User: The target is a restriction endonuclease domain-containing protein from Cyanobacteriota, and the binder is a nanobody, each numbered sequentially along its chain.

Target sequence: MQLSATEAQQIALEFLLQDWNIPDAISDWFVVISSRLMGQYWYIVEIGIAGLPDRWYIQVYDTGECDPNYTFVSPIKSTEIDTDLGEFPAIIAEVLSSERNSR

Starting nanobody: DVQLVESGGGLVQPGGSLRLSCAASESSISDYAIAWYRQGPGEQRELVAVITSSGTTGYADSVKGRFTISRDNAKNMVYLLMSNLRPEDTAVYYCNRNYYDPWGQGTQVTVSS

Co-folded model of the target and the binder:
Amino acid sequence: MQLSATEAQQIALEFLLQDWNIPDAISDWFVVISSRLMGQYWYIVEIGIAGLPDRWYIQVYDTGECDPNYTFVSPIKSTEIDTDLGEFPAIIAEVLSSERNSR
Amino acid sequence: DVQLVESGGGLVQPGGSLRLSCAASESSISDYAIAWYRQGPGEQRELVAVITSSGTTGYADSVKGRFTISRDNAKNMVYLLMSNLRPEDTAVYYCNRNYYDPWGQGTQVTVSS
Repeated sequence: MQLSATEAQQIALEFLLQDWNIPDAISDWFVVISSRLMGQYWYIVEIGIAGLPDRWYIQVYDTGECDPNYTFVSPIKSTEIDTDLGEFPAIIAEVLSSERNSR
Repeated sequence: DVQLVESGGGLVQPGGSLRLSCAASESSISDYAIAWYRQGPGEQRELVAVITSSGTTGYADSVKGRFTISRDNAKNMVYLLMSNLRPEDTAVYYCNRNYYDPWGQGTQVTVSS
């Protein structure tokens, strides 16, 4: 059974929210940017944070499973101080600090 | 596509206030997060503030406590209320839905005595 783009987008989003234990009240900070069908078998879903250049690229297979080895990319250099996150919800700032520093 | 037009900039003295407007003309913005960015002379574009579709906000350190982002979905507008302005706030201000979307013309804010 082949997933639709909308289904793949929702699966990838839910995977990322669950991976970081994001509360429902904060979930709209995560934004699906795009999805791309690779051949005819799986999607790459691009997810970002509202207003920010950071991106996740998550593979969603036609089985509805996500590859846990997703790619995270950011033009913001790894630092212990993220001045662009000054007054953001704490969990969003924590997620981005962790991802920016672990790459 | 959503087209956004910035307005409300001008010349203001330090300590003054301005309200910038981000107007959408073609499509509703109620389902989108909208952000304000600025770029000073010879500087890189930096995030100033963001408001999500549900109205949750985020601010850069440089403006927290002084700037307020808000939205009026009925009017298809997002605003940036800037208070206690400093010369360092001098920049062209842009609003956008997505960080990598093409910028509009922006609106110039100049803070000078």

Model: All structures and outcomes here are computed, and none has been measured in an experiment.

User: What happens with Y99E and Y100H in the nanobody's CDR3?

Model: This variant is far inferior to the start by the score. Y99 rests against target L52 and P53, while Y100 lies against target P53 and R55 and hydrogen-bonds to the P53 backbone. With both replaced, no reliable binding pose emerges. A charged glutamate probably suits the nonpolar leucine and proline poorly, though either mutation could be responsible.

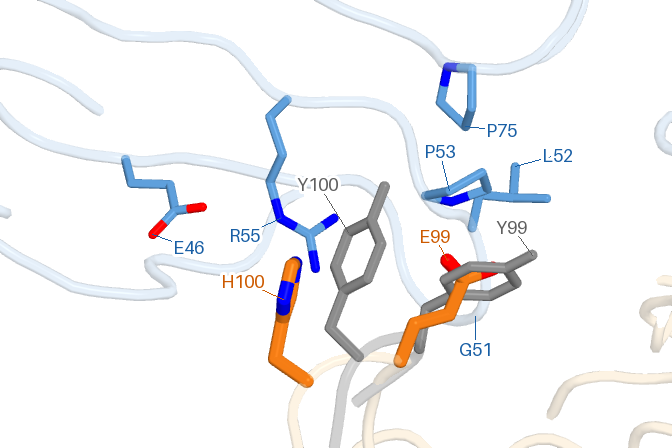
Y99E and Y100H overlaid on the earlier pose near target L52, P53 and R55, with old side chains gray, new ones orange and target residues blue. Each close-up shows one of several predicted models, with close polar atoms joined by dashes; the description keeps to bonds found in a majority of the models.

User: What about T56L and Y59M in CDR2?

Model: The score is about level, so the starting design stays. Leucine leans on target W29 as threonine does. M59 only grazes target E87 and lacks the tyrosine's backbone hydrogen bonds to target G86 and E87, which suggests those bonds are dispensable.

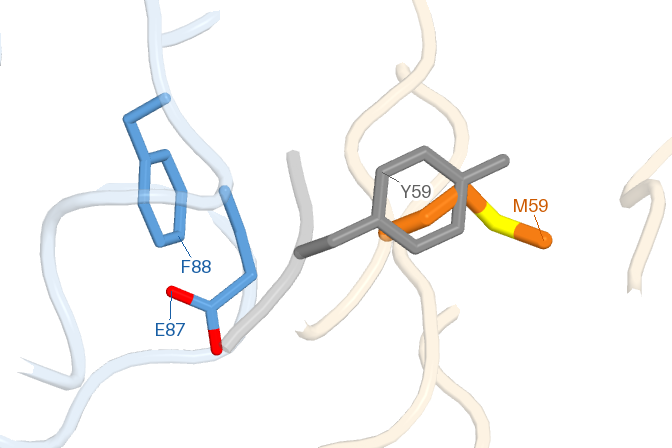
Y59M beside target E87 and F88.

User: And N98I with Y99D, in CDR3?

Model: The pair underperforms badly in silico, and the model cannot place the nanobody with confidence. Isoleucine cannot reproduce the hydrogen bond from N98 to target R55, and aspartate puts a charge where the ring meets target L52 and P53. Either loss could matter.

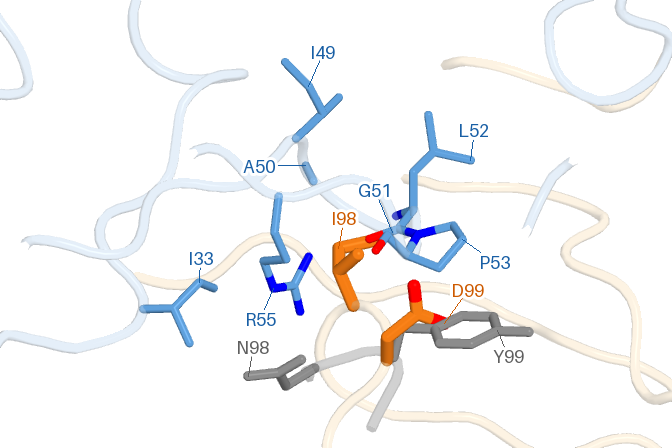
N98I and Y99D overlaid on the earlier pose near target L52, P53 and R55.

User: How does V50E in CDR2 fare?

Model: It is far inferior by the score, with no dependable pose. V50 nestles among target W29, A50, G51 and F88, a largely nonpolar patch. Burying a carboxylate there would strip away its water without offering a countercharge, which likely explains the result.

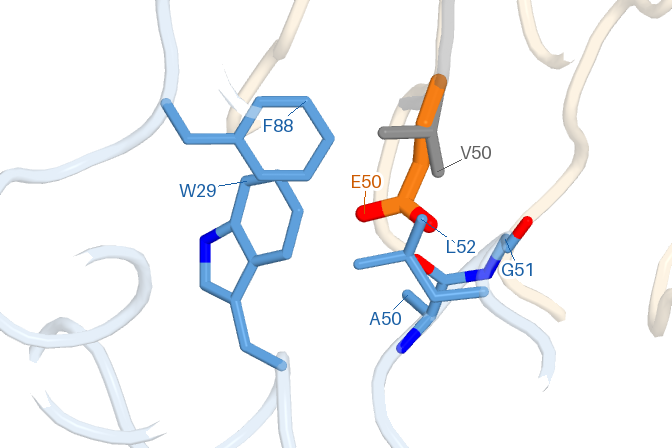
V50E overlaid on the earlier pose among target W29, A50, G51 and F88.

User: What do S54G in CDR2 and Y99K in CDR3 do together?

Model: They underperform by a wide margin in silico, leaving the pose uncertain. S54 hydrogen-bonds to target D28 through both side chain and backbone, and glycine has no hydroxyl to offer. Lysine removes the ring that covers target L52 and P53. The two effects cannot be separated here.

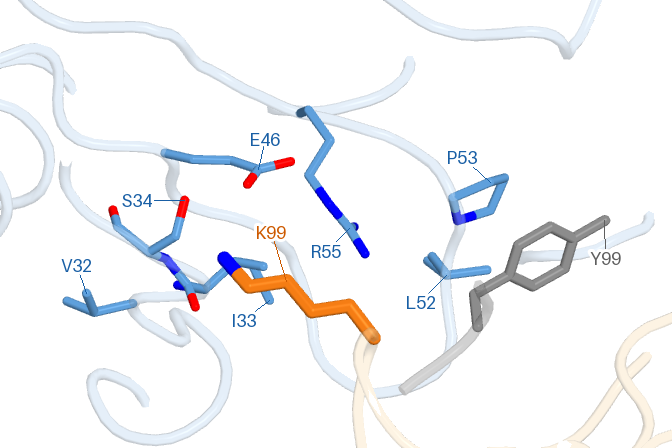
Y99K overlaid on the earlier pose near target L52, P53 and R55.

User: What about T52H and G58F, both in CDR2?

Model: By the score this variant is far inferior, and it has no convincing pose. T52 hydrogen-bonds to target D28 and touches target W29, while G58 just brushes target W29, E87 and F88. Both replacements add rings, so crowding is a plausible cause.

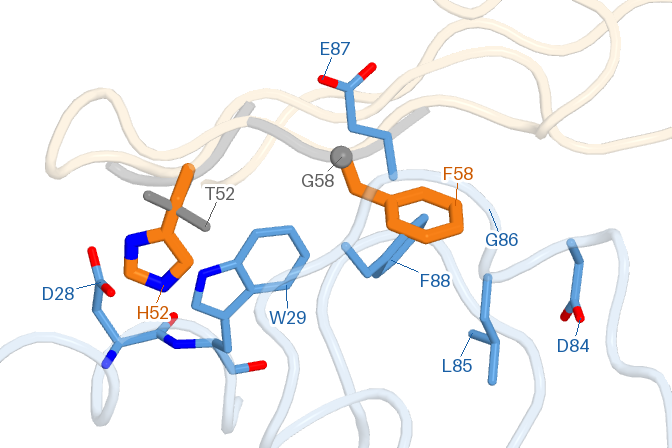
T52H and G58F overlaid on the earlier pose near target D28, W29, E87 and F88.

User: And T52V with S54R in the same loop?

Model: This variant outperforms the start in silico and becomes the best design so far. V52 gives up threonine's hydrogen bond but sits against target D28 and W29. R54 keeps the backbone bond to target D28, adds a salt bridge to it, and hydrogen-bonds to target S27 and the D24 backbone. A long, positive side chain seems well matched to this acidic helix, although the gain belongs to the pair.

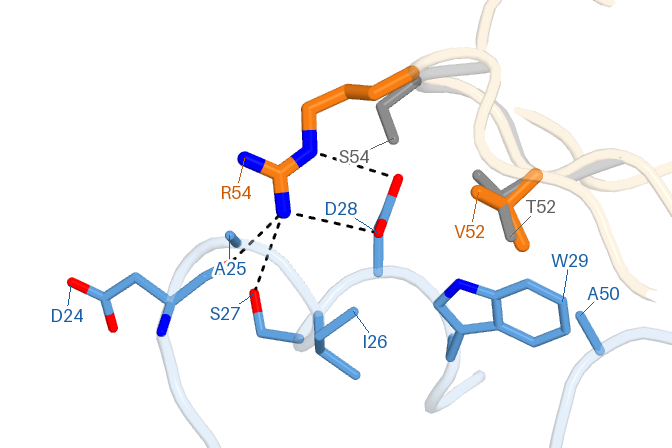
T52V and S54R beside target D24, S27, D28 and W29.

User: How do A33W in CDR1 and Y59Q in CDR2 compare with that?

Model: They are far inferior by the score, and no trustworthy pose remains. The small A33 touches target A50, where tryptophan may not fit. Y59 contacts target E87, but methionine is tolerated in its place, so suspicion falls more on the tryptophan, without proof.

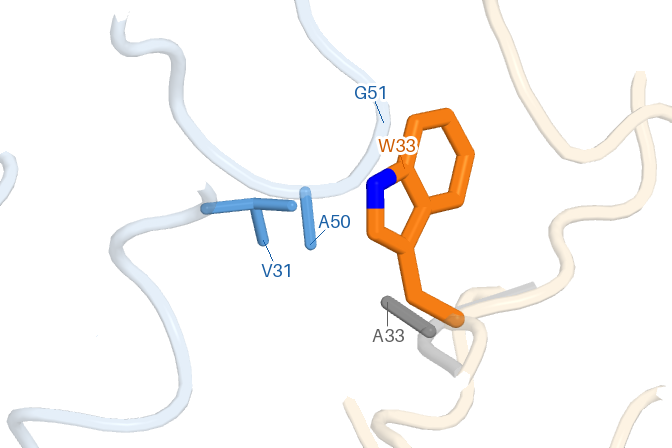
A33W near target V31, A50 and G51.

User: What about A33M with R54K?

Model: This pair underperforms severely in silico, with no settled pose. Methionine adds bulk facing target A50. Lysine keeps the positive charge but lacks arginine's broad guanidinium group, so it may be unable to maintain the bonds to target D24, S27 and D28. Either mutation could account for the drop.

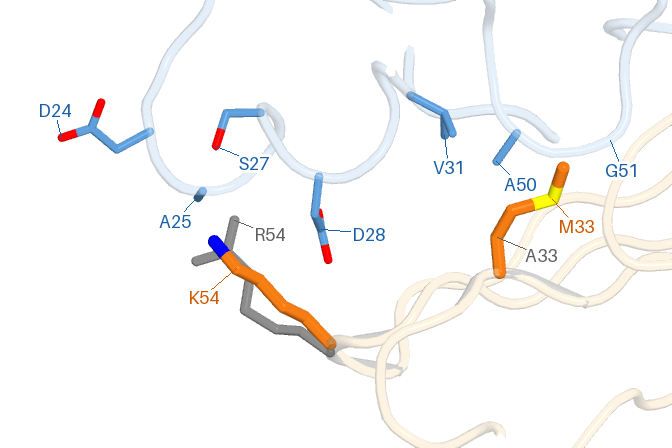
A33M and R54K overlaid on the earlier pose near target D24, S27, D28 and A50.

User: What does T56G do in CDR2?

Model: It is superior by the score and joins T52V and S54R in the best design so far. Threonine's contact with target W29 almost disappears, while R54 gains a hydrogen bond to the target A25 backbone. Glycine's flexibility may let the loop settle more comfortably against the helix.

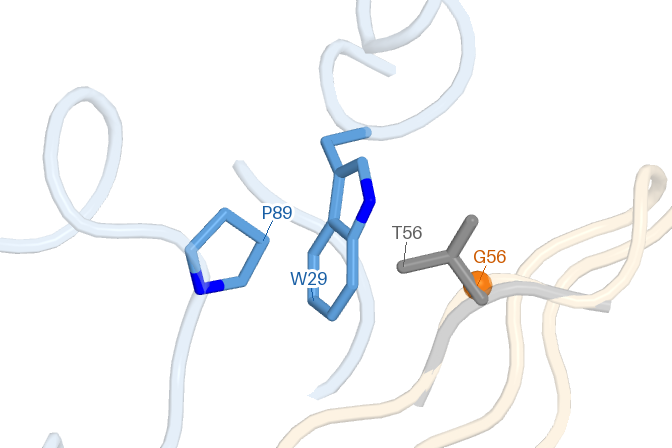
T56G near target W29 and P89.

User: And S53K, also in CDR2?

Model: It performs about the same in silico and is not kept. Serine's hydrogen bond to target D28 is lost, and lysine hardly reaches that residue, forming no salt bridge despite its charge. Elsewhere, nanobody D61 gains a bond to the target G86 backbone, and A33 loses touch with target A50.

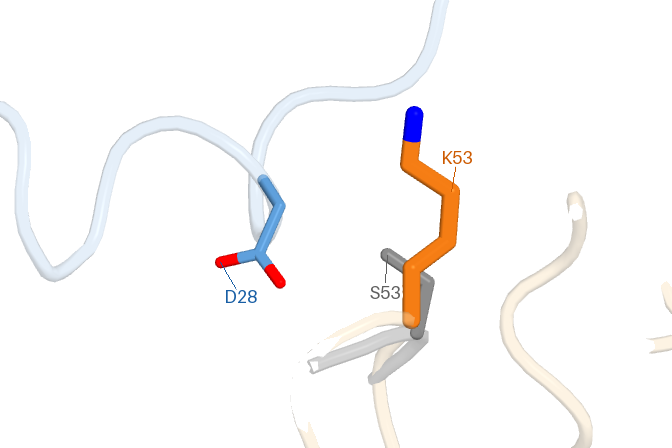
S53K beside target D28.

User: How does Y99R fare by itself?

Model: It is far inferior by the score, and the pose becomes unreliable. As a lone mutation, it shows that position 99 matters in its own right. The flat tyrosine ring probably covers target L52 and P53 in a way that a flexible, charged side chain cannot.

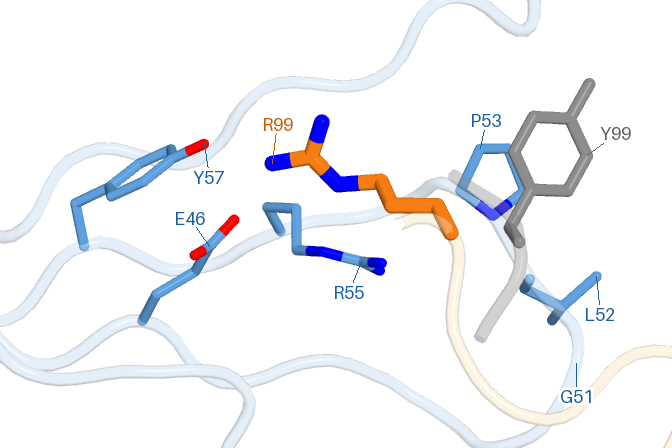
Y99R overlaid on the earlier pose near target L52, P53 and R55.

User: What about S53K combined with G58A?

Model: The combination outperforms the best design so far in silico, and both mutations are carried forward. K53 still scarcely touches target D28, but the new methyl group of A58 rests on target W29 and F88, which glycine only skims. Since S53K alone is neutral, the gain probably comes from alanine filling a small nonpolar gap. It comes even though Y59 loses its backbone bond to target E87 and nanobody D61 moves near that like charge.

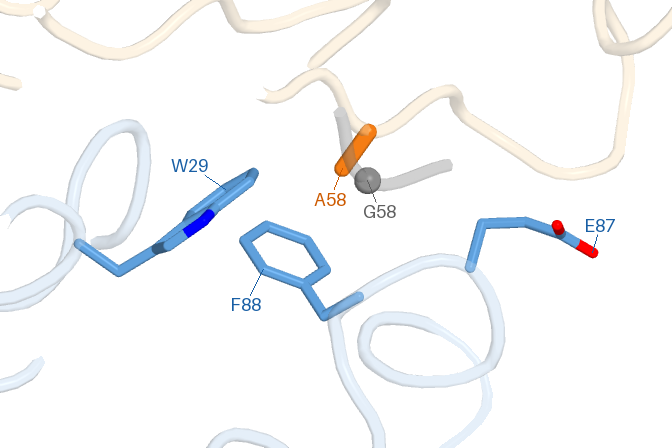
G58A beside target W29, E87 and F88.

User: What happens with V52A and R54P?

Model: The variant underperforms heavily in silico and yields no credible pose. Alanine offers less surface to target D28 and W29. Proline has neither a charge nor a backbone NH, so it cannot replace arginine's hydrogen bonds or its salt bridges, which now reach target D24 as well as D28. It may also distort the loop.

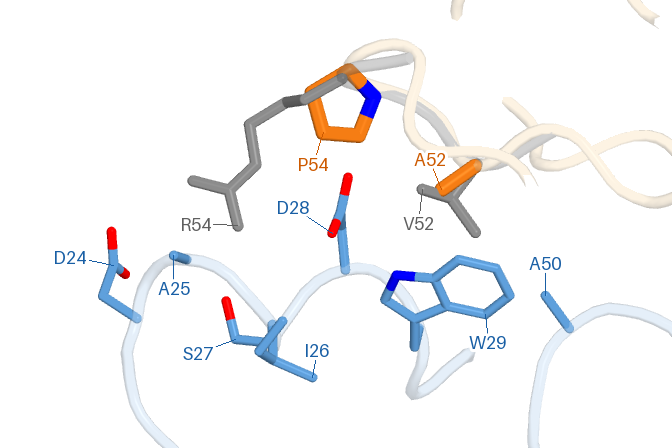
V52A and R54P overlaid on the earlier pose near target D24, S27, D28 and W29.

User: And R54V alone?

Model: It is inferior by the score. Valine still touches target D28, but the salt bridges and the hydrogen bonds along target D24, A25, S27 and D28 are gone. This isolates position 54 and suggests that arginine's polar network contributes to predicted binding.

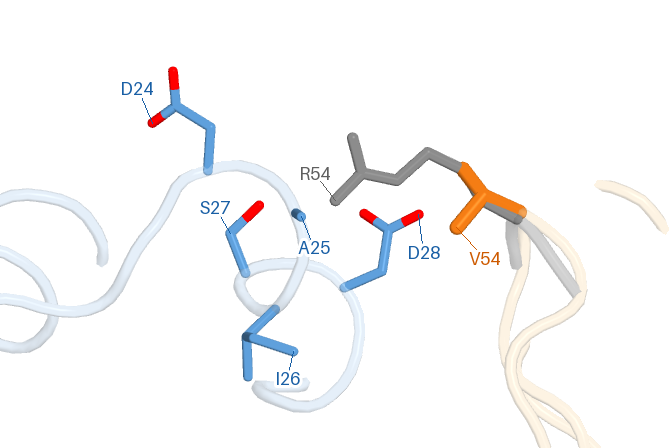
R54V beside target D24, A25, S27 and D28.

User: What about V52I with Y100V?

Model: Together they underperform in silico. I52 contacts target D28 and W29 as valine does, while V100 leaves target P53 and R55 for target I33. N98 gains a bond to the target I49 backbone, but R54 loses its salt bridge to target D24 and its bonds to target S27 and D28 are partly lost too. Either mutation might be shifting the nanobody.

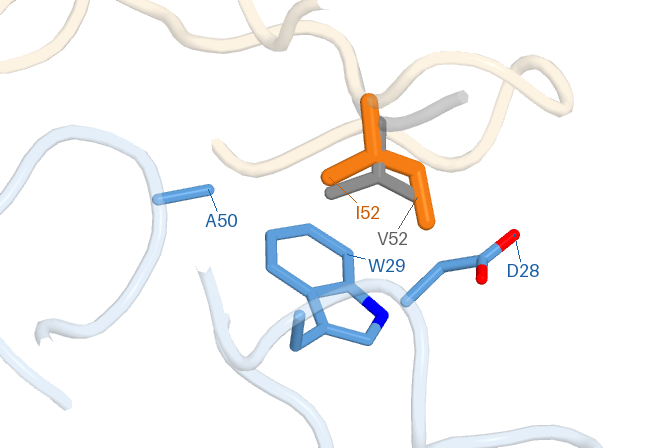
V52I beside target D28, W29 and A50.

User: How do V50F and Y99S fare?

Model: They are far inferior by the score, with no clear pose. Phenylalanine is nonpolar but may be too large for valine's place among target W29, A50 and F88. Serine leaves little to cover target L52 and P53, so this variant cannot show whether F50 alone is tolerated.

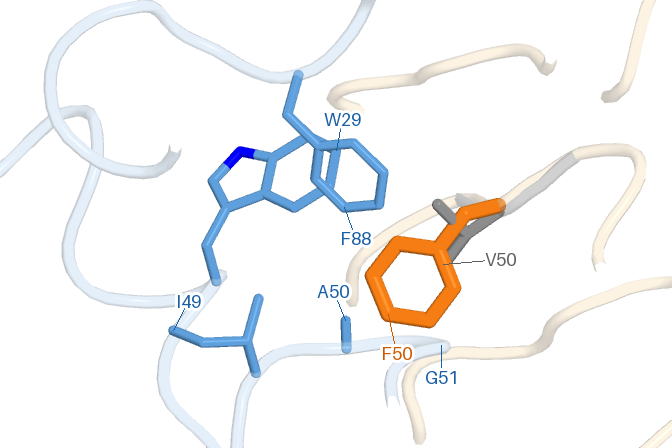
V50F overlaid on the earlier pose among target W29, A50 and F88.

User: And G56K with A58V?

Model: This variant underperforms in silico. K56 adds a hydrogen bond to the target A25 backbone, and V58 touches target E87 as well as W29 and F88. However, V50 loses contact with target F88, and framework K64 no longer rests on target E87. The added bulk may displace neighbouring contacts, though neither mutation can be singled out.

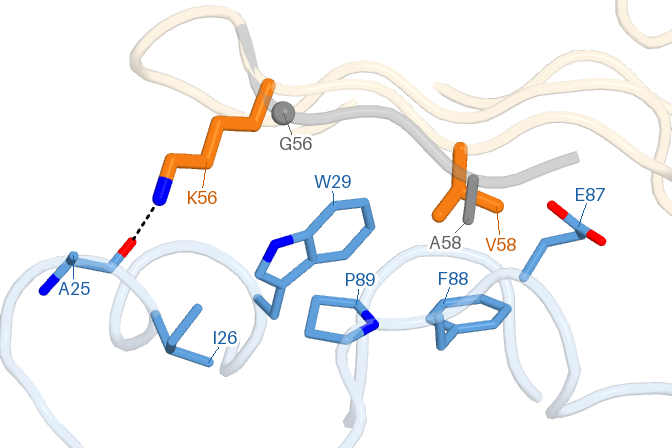
G56K and A58V near target A25, W29, E87 and F88.

User: What does Y59G do?

Model: The score is essentially unchanged, and the mutation is not kept. In the best design so far, Y59 makes only glancing contact with target E87, and glycine forms a backbone hydrogen bond to it instead. The tyrosine side chain appears to contribute little.

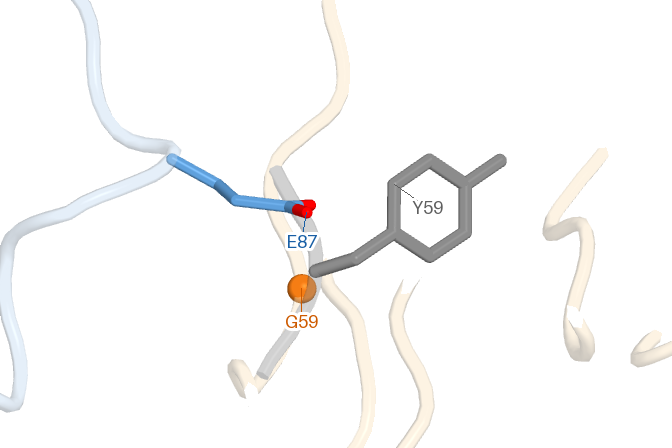
Y59G beside target E87.

User: Which design is best overall, and what does this target want from a binder?

Model: The best carries T52V, S53K, S54R, T56G and G58A, all in CDR2. It is far superior to the start by the score, and its interface is predicted with confidence.

Final sequence: DVQLVESGGGLVQPGGSLRLSCAASESSISDYAIAWYRQGPGEQRELVAVIVKRGGTAYADSVKGRFTISRDNAKNMVYLLMSNLRPEDTAVYYCNRNYYDPWGQGTQVTVSS

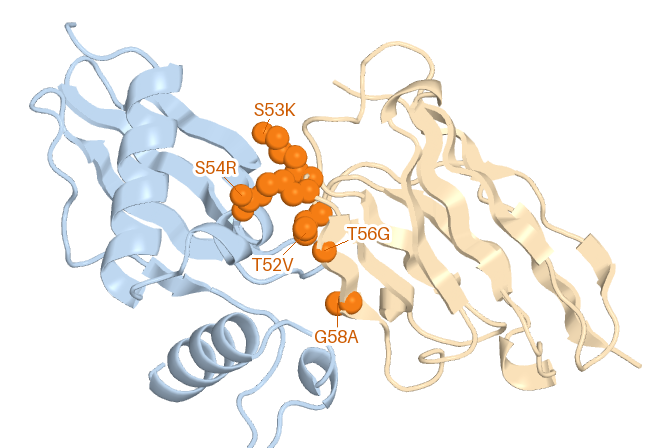
The final complex, with the target pale blue, the nanobody pale orange and side chains that differ from the start as orange spheres.

The predictions favor arginine at nanobody position 54, facing the acidic helix from target D24 to D28. Around target W29 and F88, they favor compact nonpolar side chains, namely V50, V52 and A58, with glycine at 56. They also favor keeping Y99 against target L52 and P53 and, less certainly, Y100 against target P53 and R55. Framework Y37 and L47 meet target G51, and K64 forms a salt bridge with target E87, but these positions are untested. Positions 53 and 59 appear tolerant.

The clearest things to avoid, by these predictions, are a negative charge at 50, a charged replacement for Y99 and the loss of R54. Extra bulk at 33, 52 or 58 also looks unfavorable, though that evidence comes only from paired mutations.